Changing a nanobody against an AbiEii toxin

The target is the nucleotidyl transferase AbiEii toxin (Type IV TA system) from Actinomycetes.

Target sequence: MDPLHARLARLGLEAAAKYGFVLAGGYAVQAHGFLERLSDDVDLFTDVGDPTAFAEAVAAVTEAYRIAGLTVEVDRSGDVFARLSVVDEQGRDAKIEMGCDWRSRPPAFLEIGPVLHPDDAVANKVTTLFGRAAPRDYLDVHAALVSGRYSPDRLLELAAEHDDGFDQGYFAQALEAVDRWPDREYEVYGIGKEQIEAMRQGLRAWAAEILRGGGTR

Starting nanobody, numbered sequentially along its chain: QVQLVESGGGLVQAGGSLRLSCAASGRTYDIYGMGWFRQAPGKEREIVGAINLGGGRTYYADSVRGRVTISRDYAQNTVYLQMNSLKPEDTAVYYCAASTFRGSLGSREENVYDYWGQGTQVTVSS

Computed backbone of the complex, before any changes:
Amino acid sequence: MDPLHARLARLGLEAAAKYGFVLAGGYAVQAHGFLERLSDDVDLFTDVGDPTAFAEAVAAVTEAYRIAGLTVEVDRSGDVFARLSVVDEQGRDAKIEMGCDWRSRPPAFLEIGPVLHPDDAVANKVTTLFGRAAPRDYLDVHAALVSGRYSPDRLLELAAEHDDGFDQGYFAQALEAVDRWPDREYEVYGIGKEQIEAMRQGLRAWAAEILRGGGTR
Amino acid sequence: QVQLVESGGGLVQAGGSLRLSCAASGRTYDIYGMGWFRQAPGKEREIVGAINLGGGRTYYADSVRGRVTISRDYAQNTVYLQMNSLKPEDTAVYYCAASTFRGSLGSREENVYDYWGQGTQVTVSS
Repeated sequence: MDPLHARLARLGLEAAAKYGFVLAGGYAVQAHGFLERLSDDVDLFTDVGDPTAFAEAVAAVTEAYRIAGLTVEVDRSGDVFARLSVVDEQGRDAKIEMGCDWRSRPPAFLEIGPVLHPDDAVANKVTTLFGRAAPRDYLDVHAALVSGRYSPDRLLELAAEHDDGFDQGYFAQALEAVDRWPDREYEVYGIGKEQIEAMRQGLRAWAAEILRGGGTR
Repeated sequence: QVQLVESGGGLVQAGGSLRLSCAASGRTYDIYGMGWFRQAPGKEREIVGAINLGGGRTYYADSVRGRVTISRDYAQNTVYLQMNSLKPEDTAVYYCAASTFRGSLGSREENVYDYWGQGTQVTVSS
């Protein structure tokens, strides 16, 4: 994890844990050891949708950053979302996204602080690929697939628990689209050509297995 | 910049169905969520439903739950709103909206959405 991002995650989680905030997104996947890749943002999410508590959490996080000597701006905010820009003492910048989302499991407590449960983290990535299919989504889903921690069928079950609209046939089509992106779209995340080809082959094979299993569910 | 264009509106009898389309163009790679909103004459604009393209969840307002489905054609950057069992109270201008905010589905607020379409009229006759 980038040292500035780790510092921001530790400070943010310490300030906002009492409001139910946990580390989510790409850094949650990394914190559970699925994949090391470049990531642009620190994501802090709660499952408590109270706008007053959310506003207090944003204020607590911004104050914690200022006390630590960081320059912080709230770029955008609302009842259950905020985007922050942070600049450290050396002029390095980072973005923090704070939000609200549902989760099925209690958080995992890791050395960095509370983190989204690995089941929720991988389920979110599978449903994200199903819905968006951006290059980083393929990287994260492939990492979960080859981790040895989840069977392919278990990943499909977790996705279906998280998205009522999840359809295995359409998900297989999304997996097949891994070839739509040129290598450079994956390489920006620090992944080499051999890893990209292994990912393409693994995801295409998974798609074929889903389709051979008898269609949409 | 992202441009959103709605289509598929029109006149339909109560009990009927319509499918609205929202085609996105421009810098669509950064979109994390899309929503459908509606505004009836003299009323405030309200959410109909949303899909979090980054989180894989859908949301539907209680007034339409069970009667609408949001779906996506990822190859064409198009989001659909299928509306069934239409009622006269569904008469409104329907707007497609898109957000670059990663947590946009968790927020149902209009201000999380960065881009808006021009709207398409749906009229349900009794």

All structures and shifts in binding described here are computed, not measured.

The binder's Gly56, in CDR2, only grazes the target's Thr127, His162 and Asp163. What's G56S likely to do to binding? Likely very little, so the starting design remains the baseline. Serine hydrogen-bonds to target Asp163 and rests against Asp164, but the bond may merely repay the cost of displacing water.

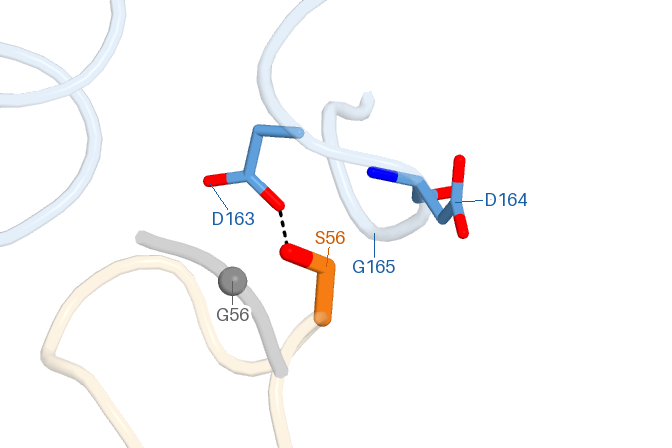
G56S beside target Asp163 and Asp164, with the old binder overlaid on the new pose (old side chain gray, new orange, target blue). These views use one predicted model apiece and draw its polar contacts as dashes; the text counts only contacts that most of the models share.

Binder Tyr32 lies against target Arg132, while binder Asn111 touches Phe81 and bonds through its backbone to Arg76. Is Y32W+N111Y good or bad for predicted binding? Bad, and the baseline stays. The variant keeps those contacts and adds target Thr128 and Ser77, so the contacts don't explain the decline.

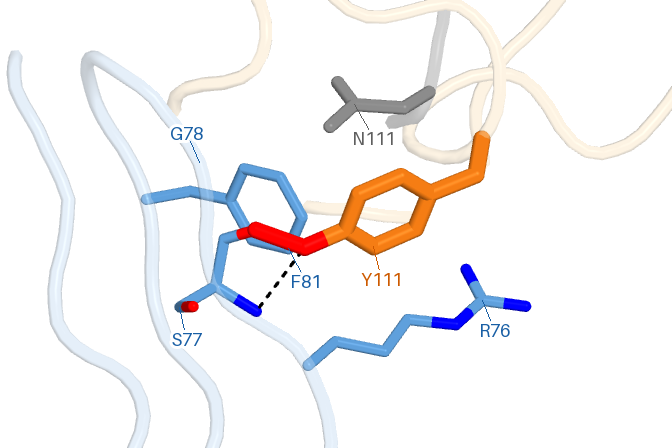
N111Y near target Arg76, Ser77 and Phe81.

Leu53 in CDR2 leans on target Gly131 and Arg132. Could you say whether L53Y is a favourable change? It is predicted to be neutral and is not kept. Tyrosine meets the same residues, apparently gaining nothing from its ring.

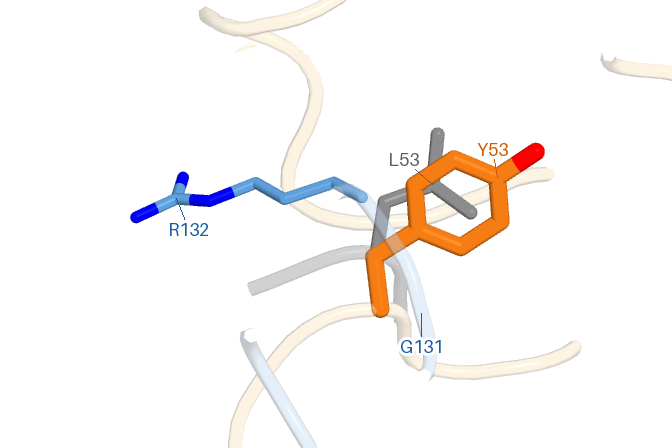
L53Y beside target Gly131 and Arg132.

Glu109 in CDR3 touches target Gly78 and Asp79, bonding to the latter's backbone despite their shared negative charge. How is E109R likely to affect binding? It likely diminishes it, so glutamate stays. Arginine forms a salt bridge with Asp79 but gives up the backbone bond, which may matter more than matching charges.

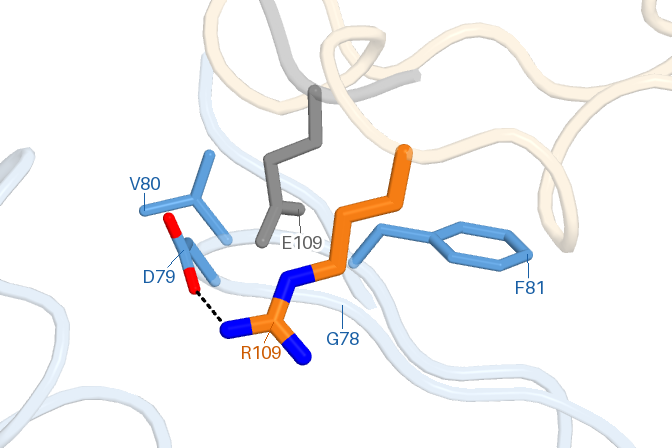
E109R near target Gly78, Asp79 and Phe81.

Binder Leu53 meets target Gly131 and Arg132, and Phe101 in CDR3 sits against target Phe81 and Arg83. Good or bad for binding: L53F+F101L? Bad, by prediction, and both are dropped. The binder shifts, leaving Phe53 just brushing target Asp163 and Leu101 against Arg76 and Phe81. Losing the ring beside Arg83 may hurt, but neither change is tested alone.

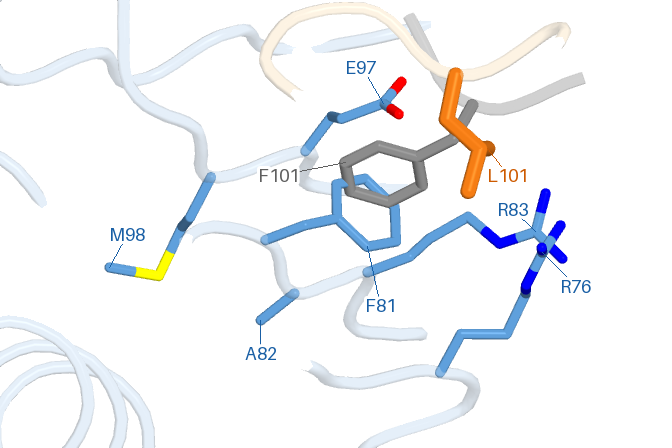
F101L among target Arg76, Phe81 and Arg83.

Tyr29 in CDR1 nestles against target Ala134, Pro135 and Trp181. Would Y29F be favourable for binding? Yes, it is predicted to be, and this variant becomes the baseline. Phenylalanine keeps that packing and gains a hydrogen bond from its backbone to target Arg132. This largely nonpolar patch probably accommodates the ring better without a hydroxyl.

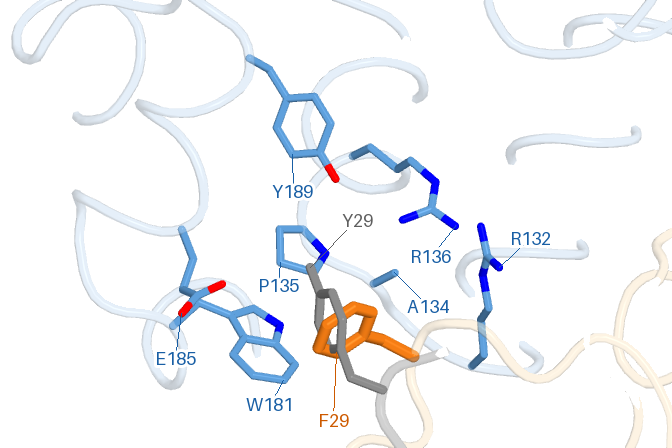
Y29F with target Arg132, Ala134, Pro135 and Trp181.

Binder Phe101 now touches target Arg76, Phe81 and Arg83, while binder Glu109 meets Gly78, Asp79 and Phe81. What's F101L+E109G likely to do to binding? Likely diminish it greatly, so the baseline holds. Leucine loses Arg83, and glycine makes no lasting contact, forfeiting the bond to Asp79's backbone. Binder Phe29, Asp30 and Thr100 also lose polar contacts, suggesting that trimming both side chains loosens the wider interface.

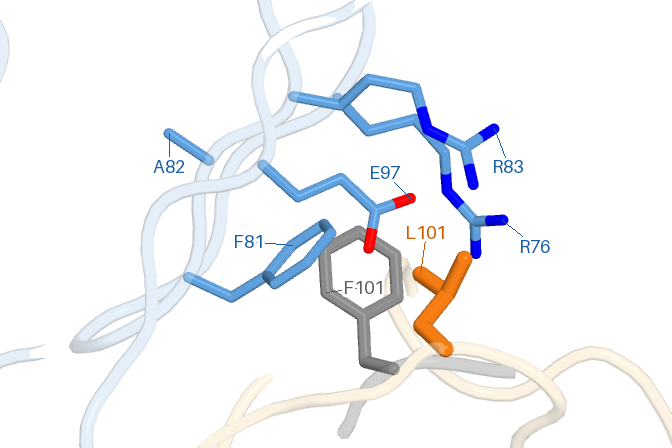
F101L beside target Arg76, Phe81, Arg83 and Glu97.

Binder Phe29 covers the target's Ala134, Pro135 and Trp181, and Thr100 in CDR3 hydrogen-bonds to target Arg83. Is F29L+T100Q good or bad for binding? Very bad, the prediction says, and it is discarded. The variant cannot be placed reliably on the target, so there are no contacts to interpret, and either change could be responsible.

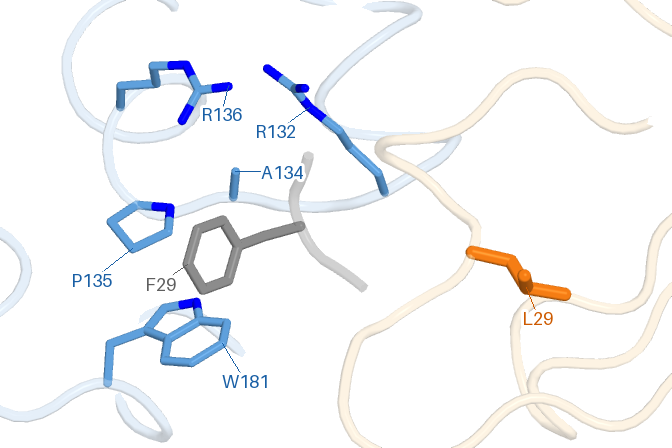
F29L overlaid on the earlier design's pose, near target Ala134, Pro135 and Trp181.

In CDR3, Leu105 touches target Val80 and Cys100, while Ser107 has no consistent partner. Is L105F+S107I a favourable pair? Yes, predicted binding improves, and both changes enter the baseline. Phe105 lies across target Cys100, Asp101 and Trp102, with a backbone-to-backbone hydrogen bond to Cys100. Ile107 still lacks a partner, so the broader ring is the likelier cause, though it isn't isolated.

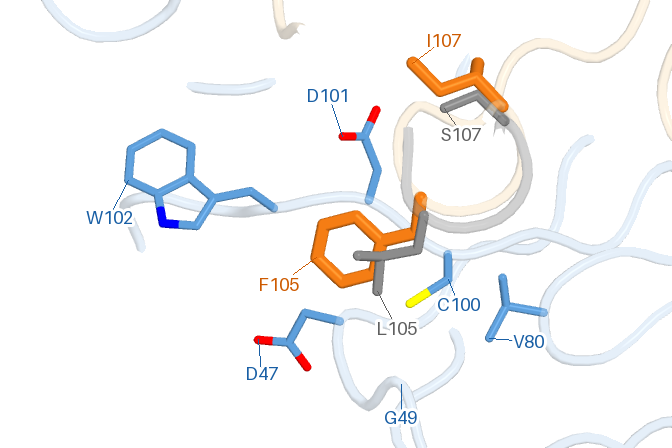
L105F+S107I with target Val80, Cys100, Asp101 and Trp102.

Binder Phe105 holds those contacts, and binder Asn111 touches target Phe81 and bonds to Arg76 and Ser77. What would F105L+N111S likely do to binding? Likely weaken it, so neither is kept. Leucine touches only Cys100, and serine retains only its backbone bond to Arg76. Both smaller residues presumably leave useful surface uncovered.

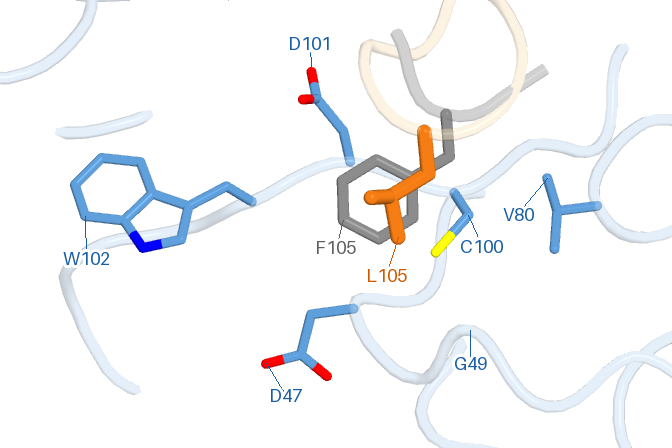
F105L near target Cys100, Asp101 and Trp102.

Arg102 in CDR3 pairs with target Asp43 and contacts Phe45 and Glu97, but lies near the target's positively charged Arg136. Binder Gly106 skims target Val80. Good or bad for predicted binding: R102K+G106A? Good, and this is the new baseline. Lysine forms salt bridges with Asp41 and Asp43 without the close approach to Arg136, while alanine reaches target Phe81. Better charge placement, added packing or both may account for the gain.

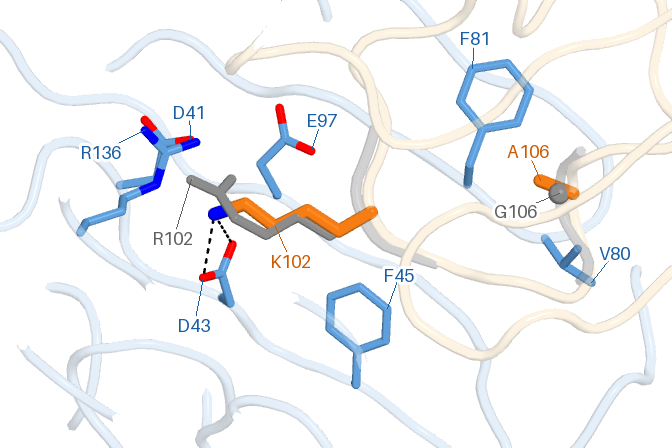
R102K+G106A with target Asp41, Asp43, Phe81 and Arg136.

Binder Glu109 rests on target Gly78, Asp79 and Phe81, bonding to the backbones of Asp79 and Val80. Could you say whether E109Q favours binding? It is computed to be neutral, so glutamate remains. Glutamine touches less of this loop but keeps the Asp79 backbone bond, and relief from charge repulsion may offset its losses.

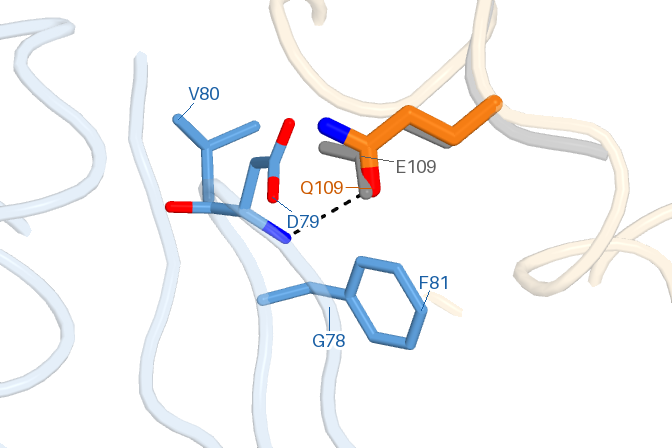
E109Q beside target Gly78, Asp79, Val80 and Phe81.

In CDR2, Asn52 makes no persistent target contact, and Gly55 only brushes target Thr127, His162 and Asp163. What's N52H+G55S likely to do to binding? Likely enhance it, and both join the baseline. Neither new residue gains a contact. Elsewhere, binder Lys102 settles against target Glu97 and binder Arg72 leaves Gly131, which does not clearly explain the improvement.

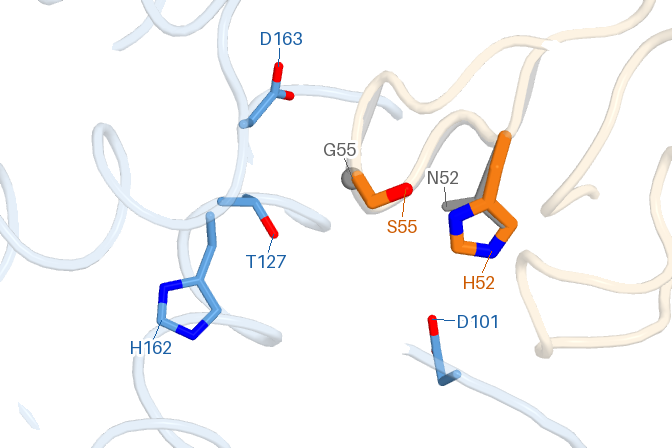
N52H+G55S with target Asp101, Thr127, His162 and Asp163.

Binder Phe29 lies on target Ala134, Pro135 and Trp181, and binder Phe105 on Gly49, Cys100, Asp101 and Trp102. Is F29K+F105W good or bad for predicted binding? Neither, and the baseline stands. Lysine keeps Pro135 and Trp181 and adds a salt bridge to target Glu185, while tryptophan loses Trp102 and the Cys100 backbone bond. Gains and losses may cancel.

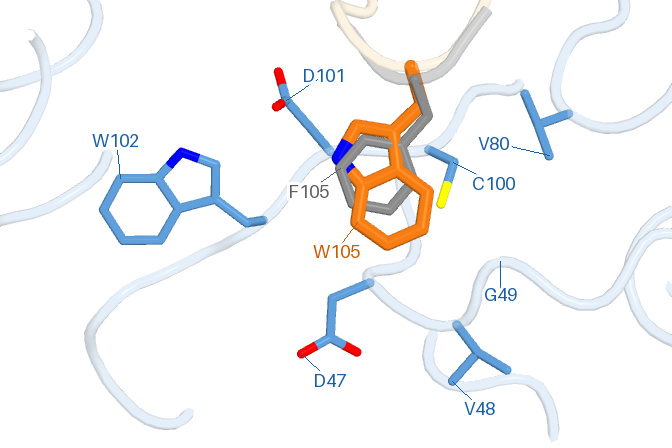
F105W near target Gly49, Cys100, Asp101 and Trp102.

Binder Lys102 engages target Asp41, Asp43 and Glu97, and Val112 in CDR3 touches target Phe81. Would K102Y+V112E be favourable for binding? No, it is predicted to be strongly unfavourable and is dropped. Tyrosine reaches target Phe45 and Asn124 but cannot form the salt bridges, while Glu112 keeps Phe81 and bonds through its backbone to Arg76. Losing the positive charge is a plausible cause, although the added acid may contribute.

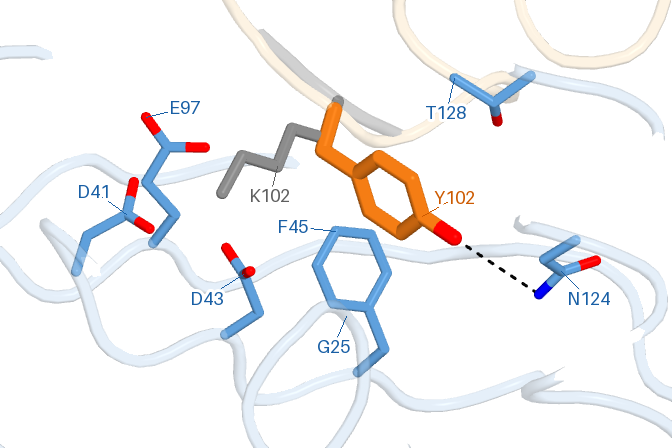
K102Y among target Asp41, Asp43, Phe45 and Asn124.

The best design carries Y29F+N52H+G55S+R102K+L105F+G106A+S107I. It is predicted to bind far better than the start, with a confidently modelled interface.

Final sequence: QVQLVESGGGLVQAGGSLRLSCAASGRTFDIYGMGWFRQAPGKEREIVGAIHLGSGRTYYADSVRGRVTISRDYAQNTVYLQMNSLKPEDTAVYYCAASTFKGSFAIREENVYDYWGQGTQVTVSS

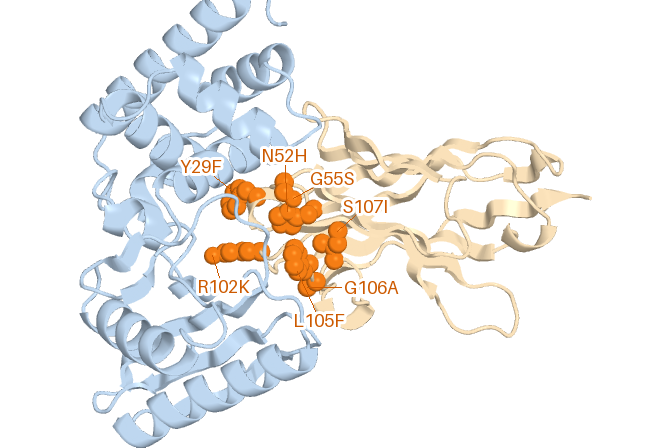
The final complex, with the target pale blue, the binder pale orange and side chains that differ from the start as orange spheres.

Against this target, the predictions favour an interface carried mainly by CDR3. They prefer lysine at binder position 102, facing target Asp41 and Asp43, and phenylalanines at 101, against Phe81 and Arg83, and at 105, along Cys100 to Trp102. Binder Ala106, Asn111 and Val112 gather around target Phe81, and position 109 suits glutamate or glutamine, which both bond to Asp79's backbone. In CDR1, phenylalanine at 29 is favoured over tyrosine against target Pro135 and Trp181, though lysine is tolerated in one paired variant. In CDR2, His52 and Ser55 are favoured together for no evident reason.

The predictions disfavour arginine at 109, despite the nearby acid. They also count against variants that put leucine in place of the binder's Phe29, Phe101 or Phe105, replace Asn111, or remove the charge at 102. Apart from Y29F and the single changes at 109, these preferences rest on paired changes, so each position's share remains an inference.